# A nanobody against a Ruegeria monooxygenase family protein

The target was an antibiotic biosynthesis monooxygenase family protein from Ruegeria, or possibly one domain of it. The site lay toward its C-terminal end, across a helical surface, a loop and the strand that follows.

Target sequence: MSHFGLIPRDYGNKNSKMSFWTLLMIKVPAEKAKQTAEAFIHRNIIEECADAIPGFRHGELMVSHEGDGQLCVMCNWTDKAAYEQWVASPIRDKQNVDALGFLTEKGYEATDMHTLMFDSLHTVAQK

Starting nanobody: DVQLVESGGGLVQPGGSLRLSCAASESISSANFLAWYRQGPGEQRELVAVIFRDGSTSYADSVKGRFTISRDNAKNMVYLLMSNLRPEDTAVYYCNRDGRSPWGQGTQVTVSS

This is the structural model for those sequences.
Amino acid sequence: MSHFGLIPRDYGNKNSKMSFWTLLMIKVPAEKAKQTAEAFIHRNIIEECADAIPGFRHGELMVSHEGDGQLCVMCNWTDKAAYEQWVASPIRDKQNVDALGFLTEKGYEATDMHTLMFDSLHTVAQK
Amino acid sequence: DVQLVESGGGLVQPGGSLRLSCAASESISSANFLAWYRQGPGEQRELVAVIFRDGSTSYADSVKGRFTISRDNAKNMVYLLMSNLRPEDTAVYYCNRDGRSPWGQGTQVTVSS
Repeated sequence: MSHFGLIPRDYGNKNSKMSFWTLLMIKVPAEKAKQTAEAFIHRNIIEECADAIPGFRHGELMVSHEGDGQLCVMCNWTDKAAYEQWVASPIRDKQNVDALGFLTEKGYEATDMHTLMFDSLHTVAQK
Repeated sequence: DVQLVESGGGLVQPGGSLRLSCAASESISSANFLAWYRQGPGEQRELVAVIFRDGSTSYADSVKGRFTISRDNAKNMVYLLMSNLRPEDTAVYYCNRDGRSPWGQGTQVTVSS
């Protein structure tokens, strides 16, 4: 058992009911970040996911404040199984093909694109 | 720069099968995605298949159910198994990592009776 007081004592028992986060990290040339973000918004990337997957909770497209070309699609899911339903979805297949096709057509290069996965441990909301 | 060399193309009859190979000069284990694109004469390059680092895949509607992308990280190889080939599949096929230059020379696939 951890001696640090910041870790809940029943951490392992609640892990199966904690929400699940995915961060899709996309790095493009800095001058292409706005146009890339606008294309993803116009394509309704997050909206289609939200409509298709009952366990989807929240999604947000974000751009790095530092202006370095880093984008992030941050999504919250009821659990990992909800995300796995999205991974298996034909809608995601079409989004991936359309998005990568668009980037290729415009000559944009995604210099890094990967997904990070997190289990939520502690949530605080104002009001 | 990662060099990508495509092979396995050729002339095949409609309904036939081919397996394309892509040899990478460096490790592909850290690639975020690996993909096959194709380009017909006078056409834009289009994505046909992608495999992500987590093993998930996506396919263009025109090839779904007929093509299978796979990777072998130990051999630095990407494959495209093409089945039930149609004349519309005739193109130069390119392997690509992360959407980045440089592109390989491609491998010609011709589906003709």

Every structure and outcome here came from prediction, and none was measured. Residues are numbered sequentially along each chain, not by an antibody scheme.

In the starting model, the nanobody's Phe33, Leu47 and Val50 gathered around target Leu100, with Leu47 also reaching Val97. Its Phe52 lay against target Asn96 and Met113, and its Asn32 against Asp112. Polar links ran from nanobody Tyr37 to target Thr104, from Ser58 to Asp93 and Asn96, and from Lys64 to Asp93. Each mutant was made from, and compared with, the best design so far, called the parent.

## 1. Asp54→Leu

Asp54→Leu, in CDR2, scored far below the parent. The aspartate had made no steady contact with the target, yet the mutant could not be docked with confidence. The contacts did not explain this, though the aspartate may have helped shape the CDR2 turn.

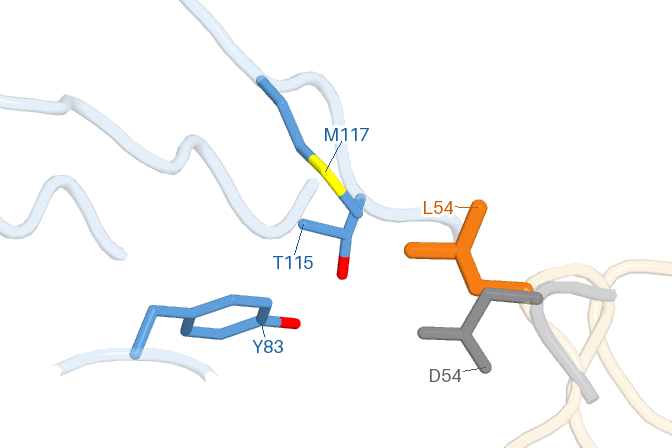
Asp54→Leu laid onto the parent's pose near target Tyr83, Thr115 and Met117, with the old side chain gray, the new one orange and target residues blue. These views use one predicted model apiece and draw its polar contacts as dashes; the discussion ignores those that don't recur across predictions.

## 2. Gly99→Ser

The CDR3 mutant Gly99→Ser scored below the parent. Glycine had only grazed target Glu109, and with serine no reliable pose emerged. Glycine allows backbone angles that other residues resist, which this short loop may have needed.

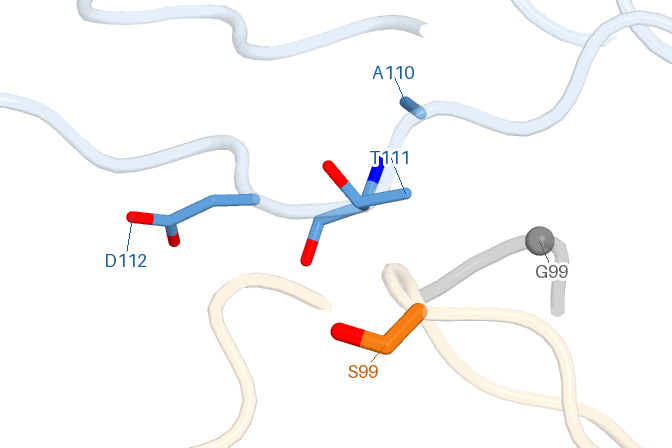
Gly99→Ser laid onto the parent's pose, beside target Ala110, Thr111 and Asp112.

## 3. Phe33→Tyr

With Phe33→Tyr in CDR1, the design scored far below the parent. The phenylalanine had rested on target Leu100, and adding one hydroxyl left the binding mode uncertain. A polar group was probably hard to accommodate in this hydrophobic patch.

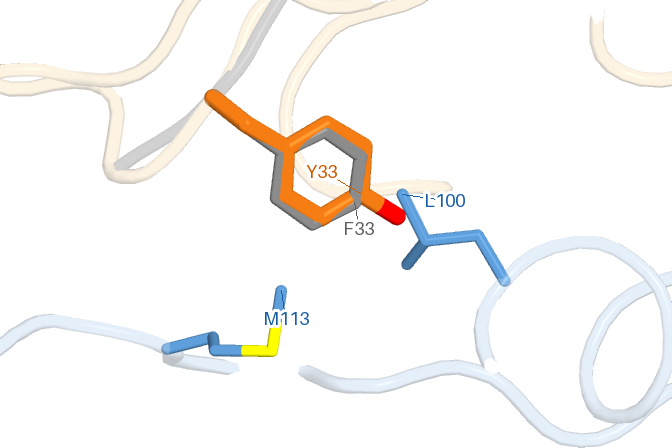
Phe33→Tyr laid onto the parent's pose, with target Leu100 and Met113.

## 4. Tyr59→Gly

Tyr59→Gly, at the end of CDR2, scored about level with the parent and was not kept. Both residues merely brushed target Val97, so the ring apparently contributed little.

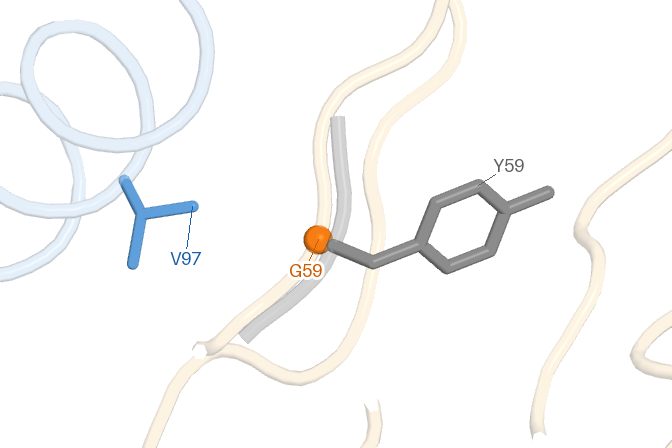
Tyr59→Gly beside target Val97.

## 5. Ser56→Gln and Tyr59→Arg

Together, the CDR2 edits Ser56→Gln and Tyr59→Arg scored above the parent. Ser56 had hardly reached target Arg92, whereas the longer glutamine hydrogen-bonded to it and packed against Val87. Arg59 traded the faint touch on target Val97 for a salt bridge to Asp93, while nanobody Lys64 lost its own bridge to that residue.

Both new side chains suited this polar stretch of helix, but their contributions could not be separated. This mutant became the parent.

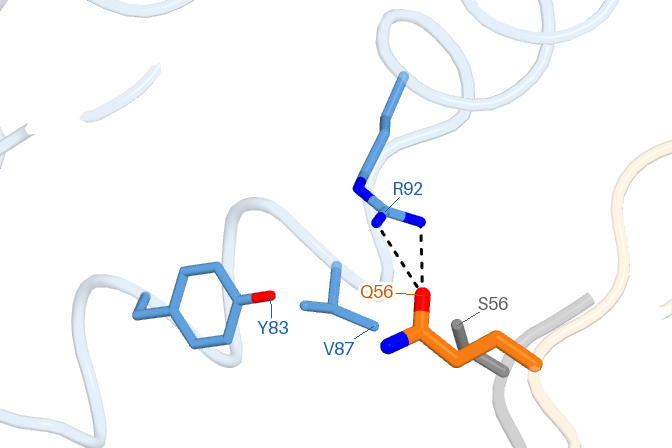
Ser56→Gln with target Tyr83, Val87 and Arg92.

## 6. Gln56→Ile

Gln56→Ile scored below the new parent. Isoleucine still lay against target Val87 and also packed on Arg92, and nanobody Phe52 picked up target Met113. The hydrogen bond to Arg92 was gone, however, which suggested that the glutamine's amide was worth more than the added packing.

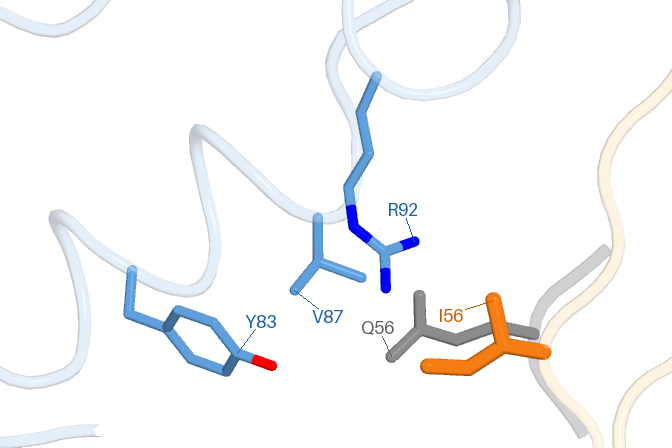
Gln56→Ile with target Tyr83, Val87 and Arg92.

## 7. Phe52→Ser and Ser58→Ile

The CDR2 pair Phe52→Ser and Ser58→Ile scored far below the parent. Phe52 had covered target Asn96 and Leu100, and Ser58 had hydrogen-bonded to Asp93 and Asn96. Without the ring and the hydroxyl, the prediction found no convincing complex. Either loss could have been responsible.

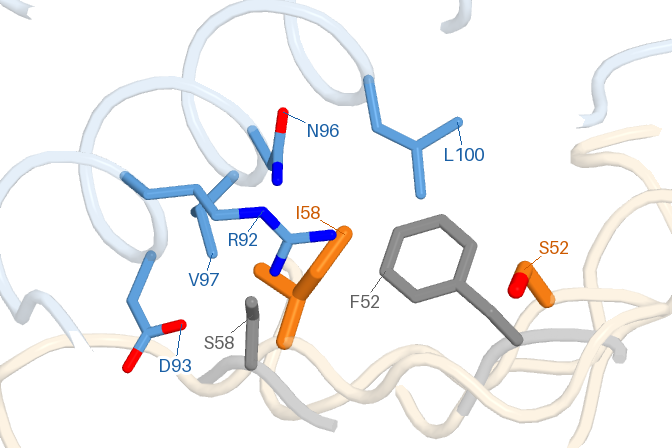
Ser58→Ile and Phe52→Ser with target Arg92, Asp93, Asn96, Val97 and Leu100.

## 8. Arg100→Ser

In CDR3, Arg100→Ser gave a mutant that scored below the parent. The arginine had lain against target Glu109, which serine could scarcely reach. Length probably mattered at this acidic loop, and perhaps positive charge did too, although no salt bridge had been modelled there.

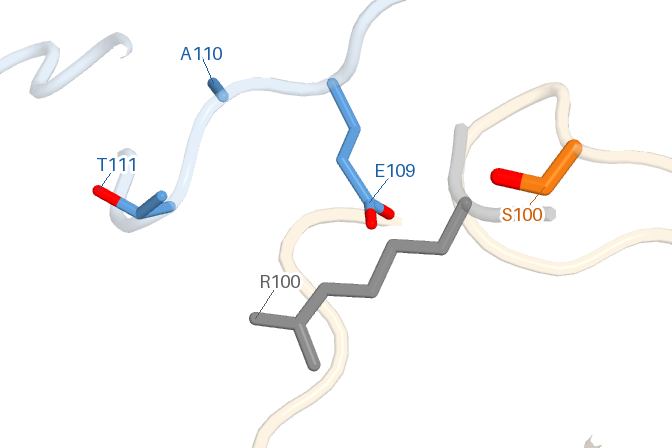
Arg100→Ser with target Glu109, Ala110 and Thr111.

## 9. Asn32→Ile and Ser58→Arg

Combining Asn32→Ile in CDR1 with Ser58→Arg in CDR2 scored far below the parent. Asn32 had packed against target Asp112 and Met113 and hydrogen-bonded to the Met113 backbone, while Ser58 had held Asp93 and Asn96. No trustworthy pose remained. Arginine might seem a natural partner for target Asp93, but it may have been too large for the serine's place, and the isoleucine's share in the drop was unknown.

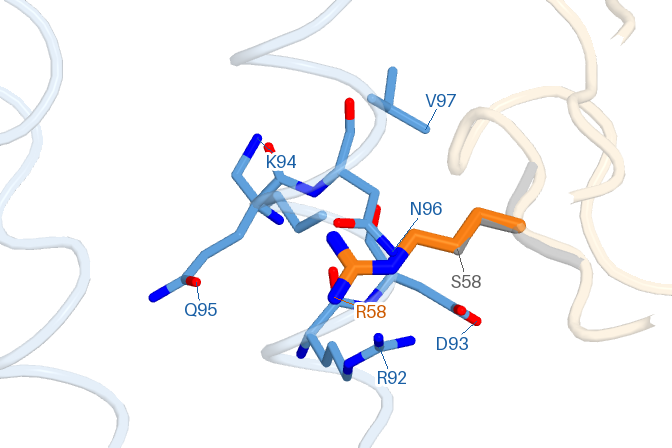
Ser58→Arg laid onto the parent's pose, along target Arg92 to Val97.

## 10. Ser58→Phe and Arg59→Trp

The mutant carrying Ser58→Phe and Arg59→Trp scored far below the parent. The two aromatic rings replaced the serine's hydrogen bonds to target Asp93 and Asn96 and the arginine's salt bridge to Asp93, and the nanobody was no longer placed with confidence. Since the nanobody had earlier docked with either tyrosine or glycine at 59, bulk at 58 was the likelier cause, though it was not isolated.

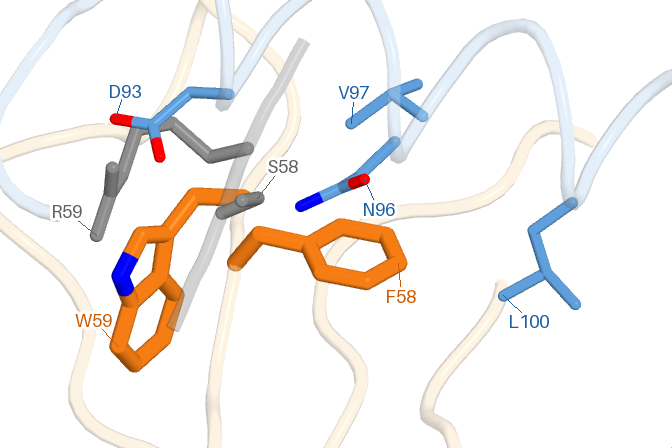
Ser58→Phe and Arg59→Trp with target Asp93, Asn96, Val97 and Leu100.

## 11. Asn32→Met

On its own, Asn32→Met scored far above the parent. Methionine gave up the hydrogen bond to the target Met113 backbone, but spread its packing from Asp112 and Met113 to include Tyr108, Ala110 and Thr111. A long, flexible, nonpolar side chain seemed to fit well where the loop ran into the strand.

The neighbours adjusted too. Nanobody Phe33 exchanged target Met113 for Tyr108, and Phe52 took up Met113. Nanobody Tyr37 moved its hydrogen bond from target Thr104 to the Leu100 backbone, while Leu47 lost contact with Leu100. This mutant became the parent.

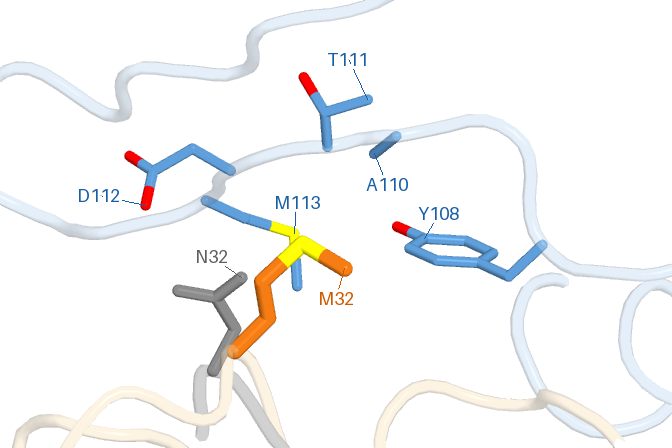
Asn32→Met with target Tyr108, Ala110, Thr111, Asp112 and Met113.

## 12. Met32→Gln and Gln56→Ser

Met32→Gln with Gln56→Ser scored far below the parent. The pose shifted, and neither new residue held a steady contact. The methionine's packing was lost, as were Gln56's hydrogen bonds to target Tyr83 and Arg92 and its contact with Val87. The new contacts that nanobody Phe33, Tyr37 and Phe52 had made alongside Met32 also disappeared. Glutamine is about as long as methionine, so polarity may have hurt at 32, but the simultaneous edit at 56 left that open.

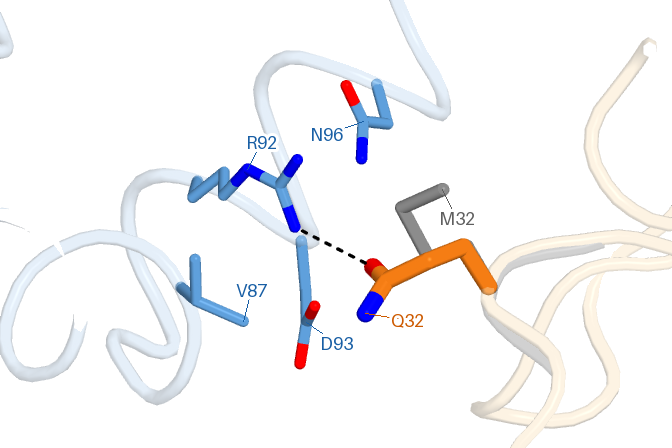
Met32→Gln with the parent laid onto the mutant's pose, showing target Val87, Arg92, Asp93 and Asn96.

## 13. Phe33→Tyr and Ser58→Pro

Paired, Phe33→Tyr and Ser58→Pro scored far below the parent. Tyr33 stayed on target Leu100 but swapped Tyr108 for Met113. Proline kept the packing against target Asp93 and Asn96, yet lost the serine's hydrogen bonds to both and to Arg92. Elsewhere, nanobody Met32 left target Tyr108, and Tyr37 and Leu47 returned to their earlier contacts. The tyrosine had already fared badly alone, so the drop could not be assigned to proline.

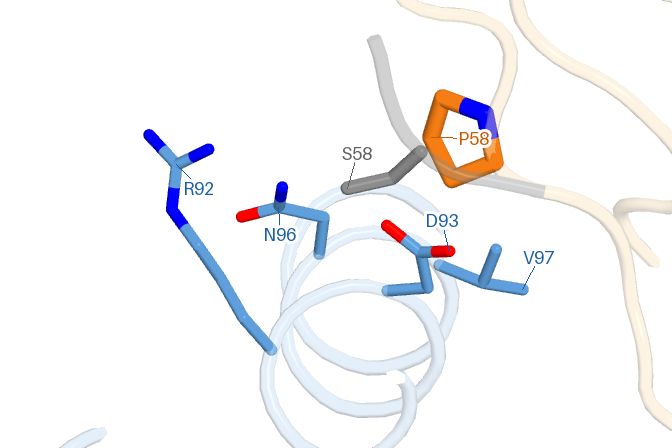
Ser58→Pro with target Arg92, Asp93, Asn96 and Val97.

## 14. Gly99→Val

Gly99→Val scored far below the parent. Glycine had skimmed target Gly107 and Tyr108, whereas valine pressed against the target's Leu103 and Thr104. Meanwhile nanobody Met32 and Phe33 both lost target Tyr108, and Tyr37 lost its bond to the Leu100 backbone. Taken with the serine result, this suggested that a side chain at 99 disturbed the fit of CDR3, even when it made contacts of its own.

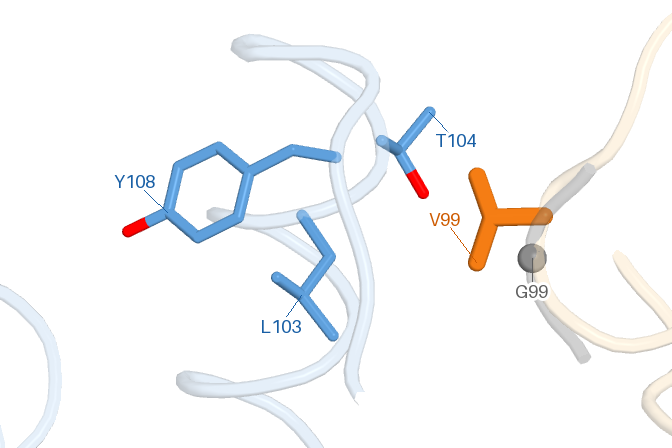
Gly99→Val with target Leu103, Thr104 and Tyr108.

## 15. Thr57→Lys

The CDR2 mutant Thr57→Lys scored much the same as the parent and was not carried forward. Like threonine, lysine made only glancing contact with target Arg92 and Asp93. In the framework, Tyr37 gained target Leu103, Gln44 and Glu46 gained target Phe102, and Trp103 lost target Thr104. Nanobody Met32 also let go of target Tyr108, so losing that contact alone probably did not explain the earlier drops.

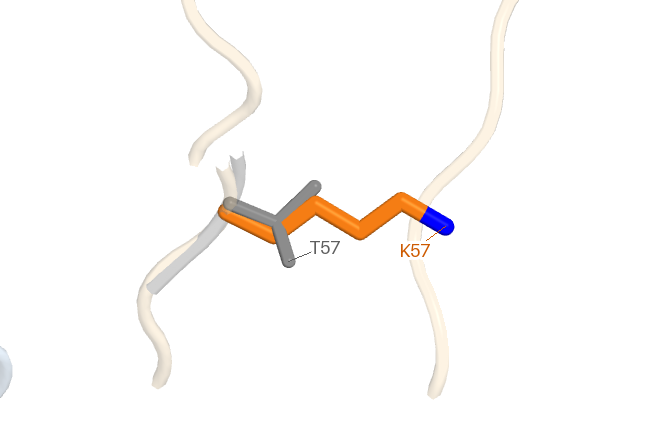
Thr57→Lys, with no target residue close enough to be drawn.

## 16. Phe33→Asp and Ser58→Arg

When Phe33→Asp was combined with Ser58→Arg, the mutant scored far below the parent. A charge replaced the ring that had packed on target Leu100 and Tyr108, and a long side chain replaced the serine bonded to Arg92, Asp93 and Asn96. The prediction settled on no dependable pose, and either edit might have been enough.

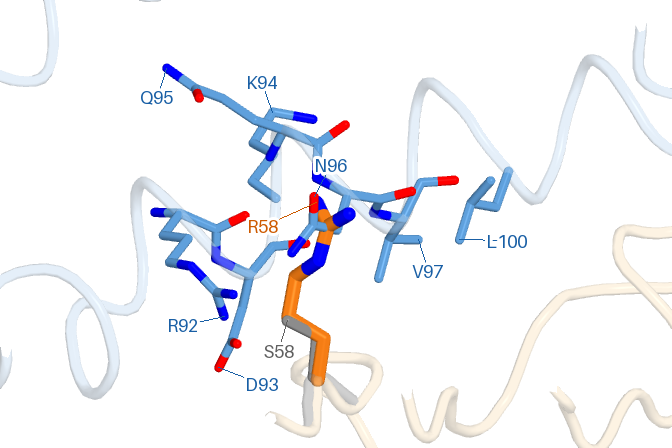
Ser58→Arg laid onto the parent's pose, with target Arg92 to Val97 and Leu100.

## 17. Phe52→Leu and Arg100→Asp

Phe52→Leu and Arg100→Asp together scored far below the parent. Leucine only brushed target Asn96, Leu100 and Met113, where the ring had packed, along with Arg92. Nanobody Arg100 had hydrogen-bonded to the target Ala110 backbone, whereas aspartate found no steady partner and may have been repelled by the acidic loop. Nanobody Met32 and Phe33 again lost target Tyr108. Both edits removed contacts, and neither was tested alone.

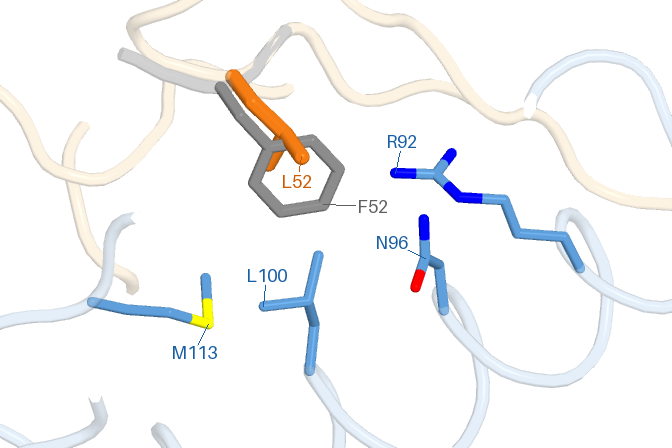
Phe52→Leu with target Arg92, Asn96, Leu100 and Met113.

## The best design

The best design was mutant 11, carrying Asn32→Met, Ser56→Gln and Tyr59→Arg. It scored far above the starting nanobody, and its interface was predicted with confidence.

Final nanobody: DVQLVESGGGLVQPGGSLRLSCAASESISSAMFLAWYRQGPGEQRELVAVIFRDGQTSRADSVKGRFTISRDNAKNMVYLLMSNLRPEDTAVYYCNRDGRSPWGQGTQVTVSS

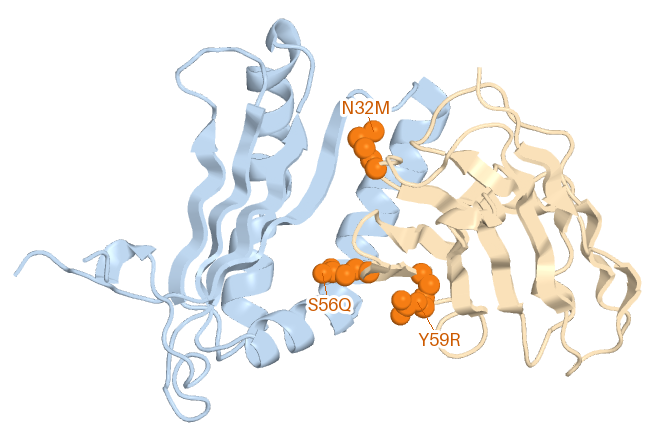
The final complex, with the target pale blue, the nanobody pale orange and the side chains that differ from the start as orange spheres.

## What this target wants from a binder

The predictions favored hydrophobic cover over target Leu100 and the stretch from Tyr108 to Met113. On the nanobody, that meant a flexible methionine at 32, the clearest single gain, and phenylalanines at 33 and 52, supported by Val50 and the framework residues Tyr37, Leu47 and Trp103.

Around target Tyr83, Arg92, Asp93 and Asn96, they favored polar partners: an amide with enough reach at nanobody position 56, a small hydroxyl at 58, and arginine at 59, whose own contribution was never isolated. On the other side, nanobody Arg53 formed a salt bridge with target Asp112, and Arg100 reached the Ala110 backbone.

The predictions argued against a polar group on the ring at nanobody position 33, a side chain at 99, a short residue at 100, isoleucine in place of Gln56, and leucine in place of Asp54, even though that aspartate had made no steady contact. Every mutant that shrank Phe52 or replaced Ser58 also scored far below its parent, although each carried a second edit.